Tuning a nanobody against a HEAT repeat protein

The target is a HEAT repeat domain-containing protein from Methanomicrobiales, or possibly one domain of it: MSYMDIENLSMDELLKLLRHREIEIRWRAARALGSCGGDAVNPLIARLYDDDQNVRMLSIWSLGRIGDKRAIGPISRALHDPDTMIQIASEGALSRLRRS

The starting binder is a nanobody: EVQLVESGGGLVEAGGSLRLSCVASGLTVEDYAMAWFRQVPGQEREFVSHITPITGRIYYADSVKGRFTISRDNAKNAMYLQMNELKPDDTAVYYCAALEYDFFGFNLDSPNNFWGQGTQVTVSS

Modelled complex:
């Protein structure tokens, strides 16, 4: 059974899906989290320290979509992540946060 | 209103140098992927170089690597392209662009992108 209604899941369930094996499910969860508003900000910031680079990257992306400036500090530190994917995501998210 | 104004184009002999400038108003260049593209009539625009937002990582097309140098001056809200060892194949209209940037890089179709009017570079043999 596919996750046809991922957008209706709770925030906690969406956060767990950021490490799902299927890339389409991970991105749908990230998009849904990006629409959750300020309540998702602190849980997503905590995920910037996850061992899974996909979880880190998608959390950064979702924070950029939320647009809450609380994320600027934590994402600025992620600019120094040795993983280029995280650096690119951080640049994009900061670009969005600083332009809003 | 956002404007990107290119300058510095002209006619130069092969092997020569030119420096292009792009001065922005209505936006902050540090917050965009700032890029140079070039276009020969009848062809699609070709990527030349860009600088990522914030950290300023630099990328070049293979055809210009080692000859061109892109730079950004945040205090002057400007971007530059130093073009050395110019070849006739570099003849084109050069465009400055401020591009929306995310995990997948820049999105050329974004409605939030801004383009200059272009400056002609002509390299004679």
């Amino acid at each position: 059974m596919s996750y046809m209604d991922i957008e209706n899941l709770s925030m906690d369930e969406l956060l767990k899906l950021l490490r799902h094996r299927e890339i389409e499910i991970r991105w749908r969860a990230a998009r849904a989290l990006g629409s959750c508003g300020g309540d998702a900000v602190n849980p997503l910031i905590a995920r910037l320290y996850d061992d899974d680079q996909n979880v880190r990257m998608l959390s950064i992306w979702s924070l950029g979509r939320i647009g809450d400036k609380r994320a600027i500090g934590p994402i600025s530190r992620a600019l120094h992540d040795p993983d280029t994917m995280i650096q690119i995501a951080s640049e994009g998210a900061l670009s969005r946060l600083r332009r809003s | 209103e956002v404007q990107l104004v290119e300058s510095g184009g002209g006619l130069v002999e092969a092997g020569g140098s030119l420096r292009l400038s792009c001065v922005a108003s209505g936006l902050t260049v540090e917050d965009y992927a700032m890029a140079w593209f070039r276009q020969v009539p009848g062809q699609e625009r070709e990527f030349v170089s860009h600088i990522t937002p914030i950290t300023g990582r630099i990328y070049y097309a293979d055809s210009v690597k080692g000859r061109f140098t892109i730079s950004r001056d945040n205090a002057k809200n400007a971007m530059y392209l130093q073009m050395n060892e110019l070849k006739p194949d570099d003849t084109a209209v050069y465009y400055c662009a401020a591009l929306e940037y995310d995990f997948f890089g820049f999105n050329l179709d974004s409605p939030n992108n801004f383009w200059g009017q272009g400056t002609q570079v002509t390299v004679s043999s």

The site is a helical surface that mixes hydrophobic and charged side chains. The binder's CDR1 loop faces target R98 and R99, CDR2 gathers around target E91, and CDR3 stretches from target R96 across I88 to W27. Residues are numbered sequentially along each chain, with no antibody numbering scheme.

All structures and effects here are computed predictions, and no binding has been measured. Each variant carries one or more swaps in the binder and is compared with the baseline, the best design so far.

Does the P53N, F104N variant show enhanced affinity over the baseline?

Prediction: No, greatly diminished. In the baseline, P53 in CDR2 rests on target S95, and F104 in CDR3 lies against target W27. With asparagine at both positions, the binder has no reliable placement. Losing proline's rigidity or the aromatic contact could be responsible, but the two effects cannot be separated.

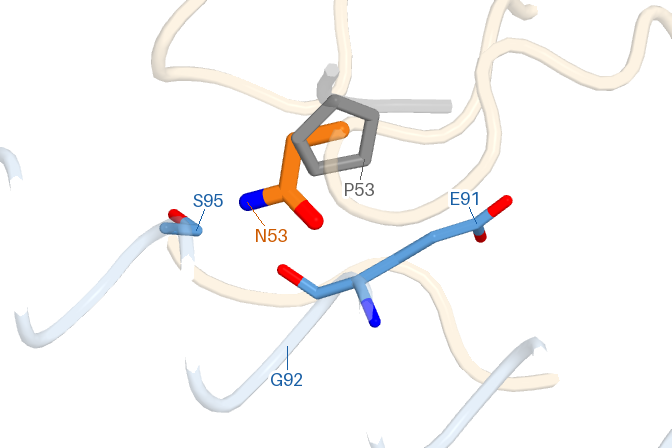
P53N laid onto the baseline's pose near target E91, G92 and S95, with the old side chain gray, the new one orange and target residues blue. Each close-up shows one of several predicted models, with close polar atoms joined by dashes; some don't hold up in repeat predictions, and the text doesn't count them.

Does T52S make this binder stickier to the target?

Prediction: No, less sticky. T52 in CDR2 only grazes target E91, and the serine variant settles into no clear binding position. Serine keeps the hydroxyl and drops a methyl group, which suggests that nonpolar bulk is useful here.

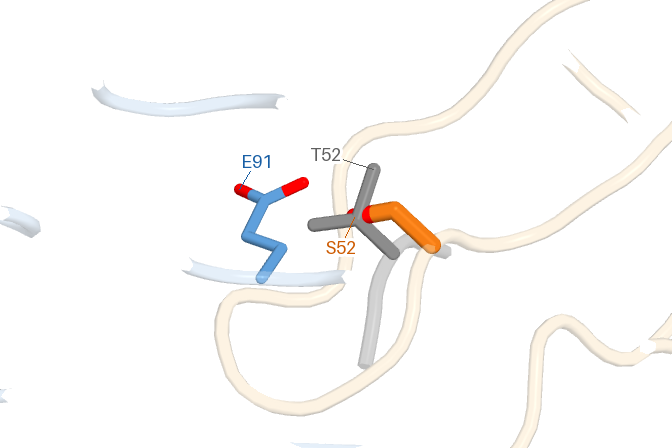
T52S beside target E91.

Would the E30G, T55K variant bind the target less well than the baseline?

Prediction: Yes, far less well. E30 in CDR1 forms a salt bridge with target R98, while T55 in CDR2 sits against target L79 and hydrogen-bonds to E91. The variant cannot be placed with confidence. Glycine cannot make the bridge, and lysine, despite a charge that complements E91, may be too long for threonine's place.

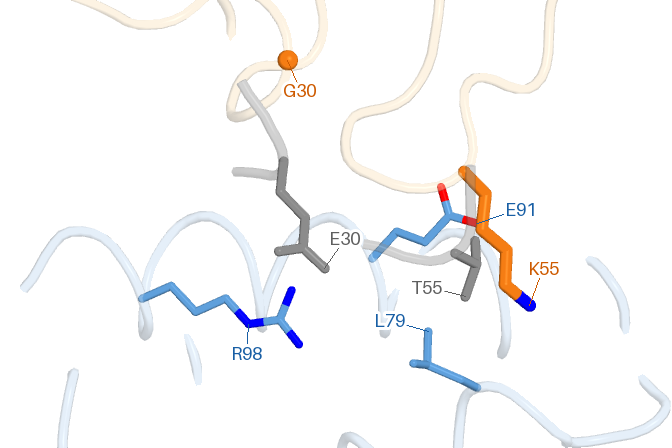
T55K and E30G with target L79, E91 and R98.

With T52M and Y101I, is binding to the target tightened or loosened?

Prediction: Tightened, by the look of it. M52 lies against target E91, which threonine hardly reaches, and binder P53 now meets E91 too. In CDR3, Y101 touches target I88 and hydrogen-bonds to E91, whereas I101 covers target G92 and makes a backbone hydrogen bond to R96.

A glycine leaves an open patch on a helix, which a compact hydrophobic side chain may fill well, though this variant cannot divide the credit. Both swaps enter the baseline.

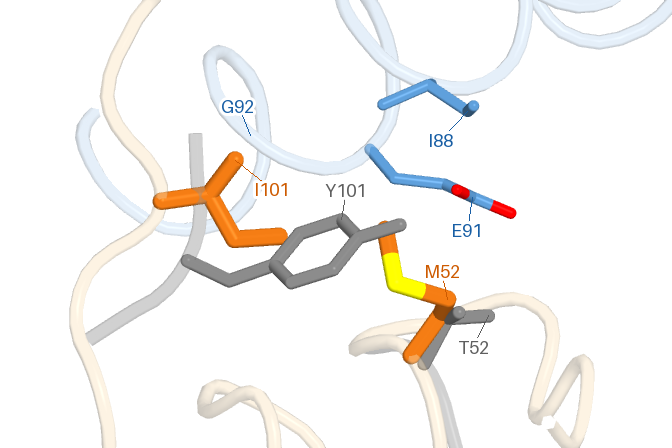
Y101I and T52M with target I88, E91 and G92.

What is the binding outcome of F103I with F104D?

Prediction: An improvement. In CDR3, F103 contacts target W27, M57, L58 and W61, and the smaller I103 keeps all but M57. D104 stays against target W27, as phenylalanine does, and adds a salt bridge to target R31. Binder D102 also pairs with target R65.

An aliphatic residue flanked by acids plausibly suits a hydrophobic patch rimmed with arginines. Both swaps are carried forward.

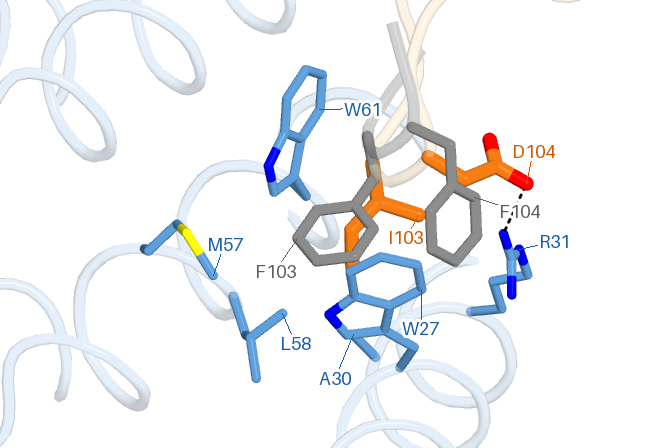
F103I and F104D among target W27, R31, M57, L58 and W61.

Does the Y32E variant show enhanced affinity over the baseline?

Prediction: No, diminished. Y32 in CDR1 leans on target R99, and glutamate turns that contact into a salt bridge. However, binder E100 loses its own bridge to R99, binder D31 stops touching that arginine, and binder E30 loses its bridge to target R98. The extra acid seems to compete with its neighbors for arginines that already have partners.

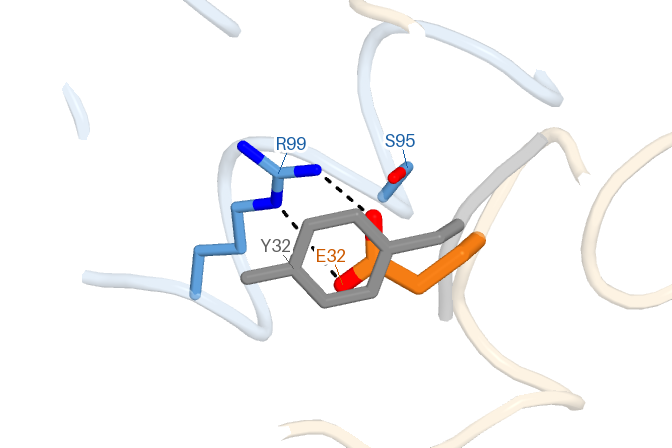
Y32E near target S95 and R99.

Do M52T, I101F and I103F make this binder stickier to the target?

Prediction: No, much less sticky. The baseline has M52 on target E91, I101 on target W61 and G92, and I103 on target W27, L58 and W61. No dependable complex emerges for the variant. The rings may crowd the space that the isoleucines fill, and shortening residue 52 may add to the cost.

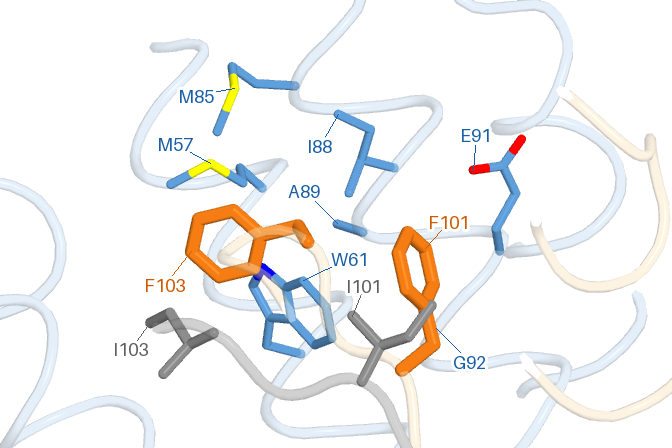
I103F and I101F laid onto the baseline's pose, near target M57, W61, I88 and G92.

Would the T55F variant bind the target less well than the baseline?

Prediction: Yes, far less well. T55 touches target E91 and hydrogen-bonds to it, and this swap alone leaves the binder's position uncertain. Phenylalanine has no hydroxyl to offer the carboxylate and is much larger, so both chemistry and size probably count against it.

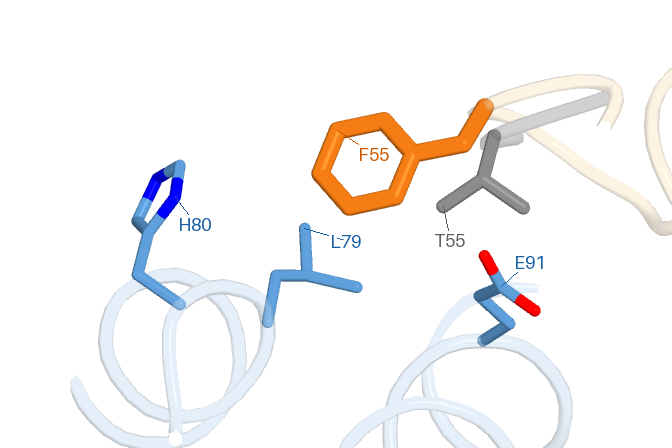
T55F with target L79, H80 and E91.

With I101P, is binding to the target tightened or loosened?

Prediction: Greatly loosened, by the look of it. I101 fits against target W61 and G92, while the proline variant finds no convincing fit. Proline restricts the backbone and removes its amide hydrogen, so it may distort CDR3 as well as cover less of the target.

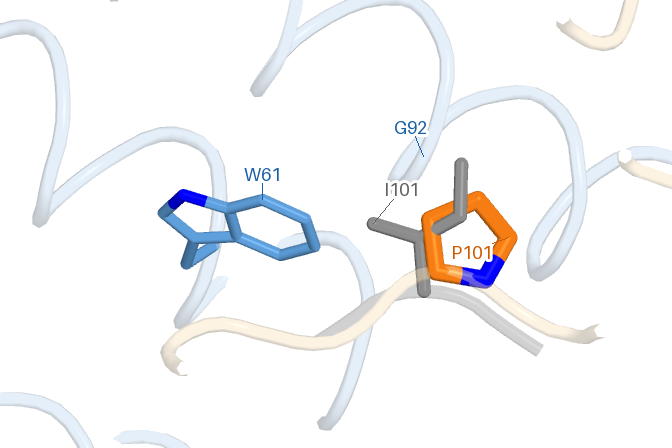
I101P beside target W61 and G92.

What is the binding outcome of M52T alone?

Prediction: A reduction. Threonine makes a hydrogen bond to target E91 in place of methionine's packing, and binder I101 loses touch with target G92. This reversal isolates a benefit from methionine. Along with the serine variant, it suggests that nonpolar reach at position 52 matters more than a hydroxyl.

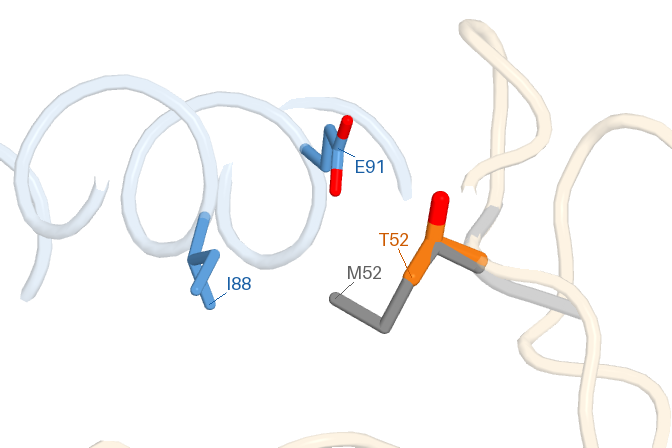
M52T with target I88 and E91.

Does the I101L variant show enhanced affinity over the baseline?

Prediction: No, comparable. Leucine meets target W61 and G92 just as isoleucine does. Binder I103 slips off target L58 and binder D104 loses its bridge to target R31, apparently at little net cost. An aliphatic side chain of the same size seems acceptable, and the baseline keeps I101.

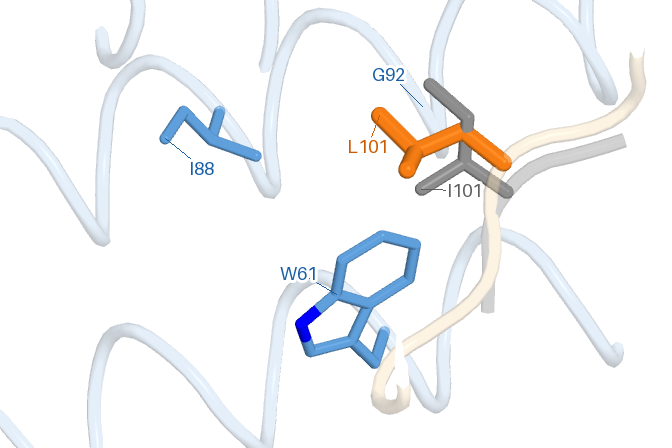
I101L with target W61, I88 and G92.

Do T28R, V29L and F106I make this binder stickier to the target?

Prediction: Yes, stickier. Positions 28 and 29 in CDR1 and 106 in CDR3 make no lasting favorable contact before or after, and R28 even brings a positive charge close to target R98.

Elsewhere, binder E30, D31 and I54 gain backbone hydrogen bonds to target R98, R99 and E91, respectively, while some packing against those arginines disappears. The loops may be settling differently, but the swapped residues' own contacts do not explain the gain. All three swaps join the baseline.

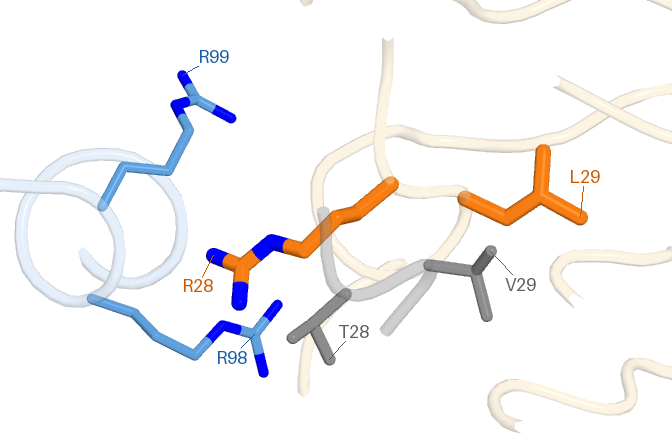
T28R and V29L near target R98 and R99.

Would the L108P variant bind the target less well than the baseline?

Prediction: No, it would bind better. Neither leucine nor proline at this CDR3 position keeps contact with the target. Yet binder E100 gains a salt bridge to target R99, and binder I106 now reaches target I88. Proline may hold the loop in a shape that presents these residues better. The swap is kept.

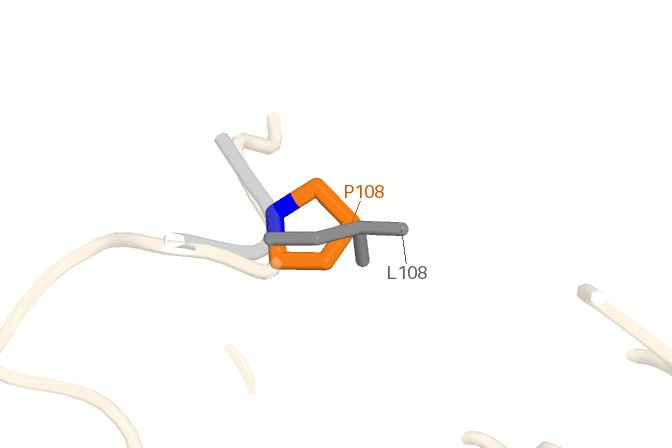
L108P, with no target residue near enough to be drawn.

With T55I, is binding to the target tightened or loosened?

Prediction: Loosened a great deal, it appears. T55 nestles against target L79 and E91, holding E91 through both side-chain and backbone hydrogen bonds. I55 merely brushes these residues, and binder I54 loses its hold on E91 too. New contacts between CDR1 and target R98 and R99 do not compensate. Isoleucine is branched like threonine, so the missing hydroxyl or the added bulk is the likely cause.

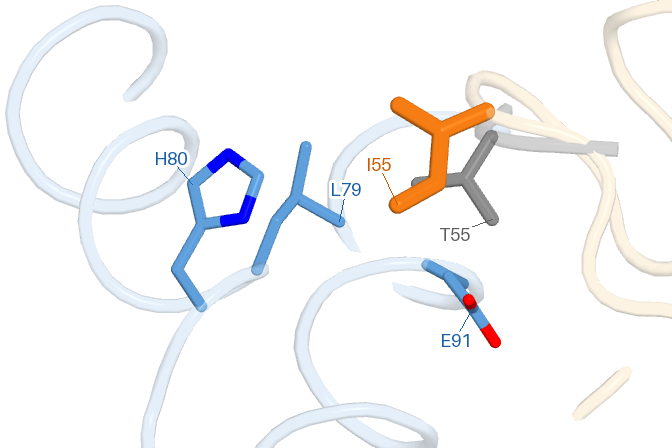
T55I with target L79, H80 and E91.

What is the binding outcome of P53I, R57L and I101L together?

Prediction: A large reduction. In the baseline, P53 rests on target E91 and S95, R57 hydrogen-bonds to target Q87, and I101 lies across target I88, E91 and G92. The variant has no well-defined binding position. Since I101L alone is tolerated in an earlier baseline, suspicion falls on the CDR2 swaps, which remove a rigid ring and a hydrogen-bond donor.

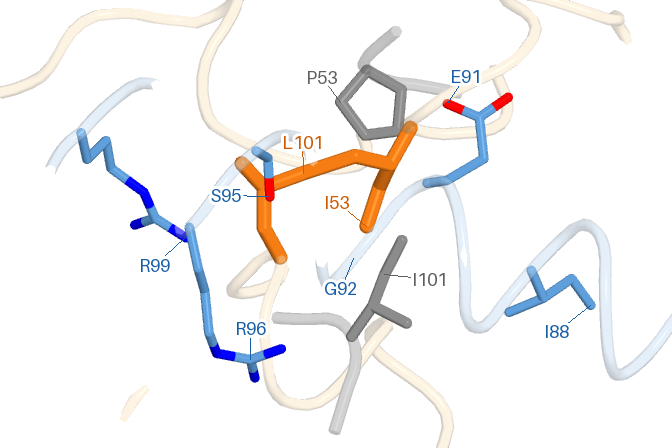
I101L and P53I laid onto the baseline's pose, near target I88, E91, G92 and S95.

Does the A33L, I103F variant show enhanced affinity over the baseline?

Prediction: No, sharply diminished. Position 33 in CDR1 has no steady partner on the target in either form. F103 keeps target W27 and W61 but trades L58 for target A30 and R31. Binder D102 loses its bridge to target R96, and binder I106 leaves target I88. The ring may displace CDR3, although the larger L33 could also disturb the loops from within.

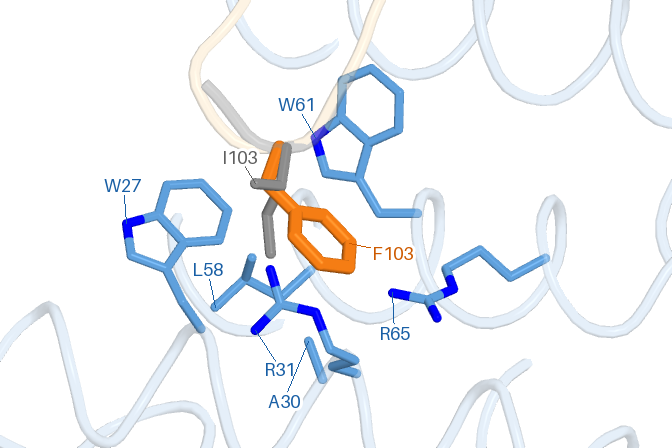
I103F among target W27, A30, R31, L58 and W61.

Do T55Y and D102V make this binder stickier to the target?

Prediction: No, far less sticky. T55 hydrogen-bonds to target E91, while D102 in CDR3 hydrogen-bonds to target W61 and pairs with target R96. The variant yields no trustworthy complex. Tyrosine's hydroxyl probably sits too far out to replace threonine's, and valine can make neither of aspartate's polar contacts, so either swap could be costly.

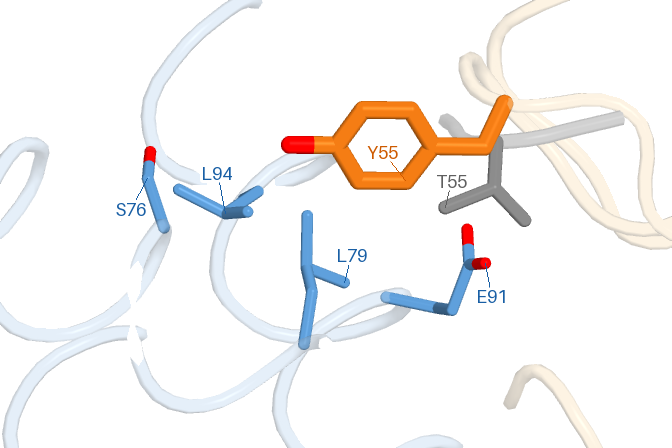
T55Y laid onto the baseline's pose, near target S76, L79, E91 and L94.

The best design overall is the baseline reached with L108P, which also carries T28R, V29L, T52M, Y101I, F103I, F104D and F106I. Its interface is modelled with confidence, and it is predicted to bind far better than the starting nanobody.

Its sequence is: EVQLVESGGGLVEAGGSLRLSCVASGLRLEDYAMAWFRQVPGQEREFVSHIMPITGRIYYADSVKGRFTISRDNAKNAMYLQMNELKPDDTAVYYCAALEIDIDGINPDSPNNFWGQGTQVTVSS

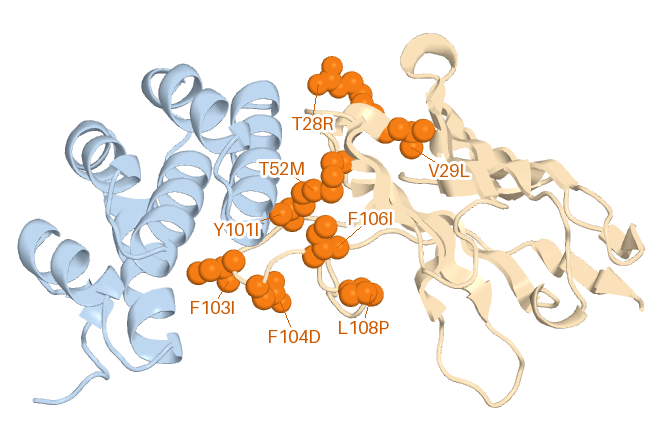
The final complex, with the target pale blue, the binder pale orange and the side chains that differ from the start as orange spheres.

Against this target, the predictions favor a CDR2 fitted closely around target E91. That means methionine's nonpolar reach at binder position 52 and a small, hydrogen-bonding threonine at 55, with P53 and I54 against the helix and R57 reaching target Q87. Every variant with a larger residue at 55 fares far worse.

In CDR3, they favor isoleucine or leucine at 101 over target G92, and isoleucine at 103 against target W27, L58 and W61, though position 103 only ever changes alongside others. Proline helps at 108, away from the surface, but is costly at 101. Binder acids D31, E100 and D102 complement target R96, R98 and R99.

The predictions argue against another acid at binder position 32 and against short polar residues at 52. With less certainty, they also disfavor aromatic rings at 101 and 103 and the loss of P53.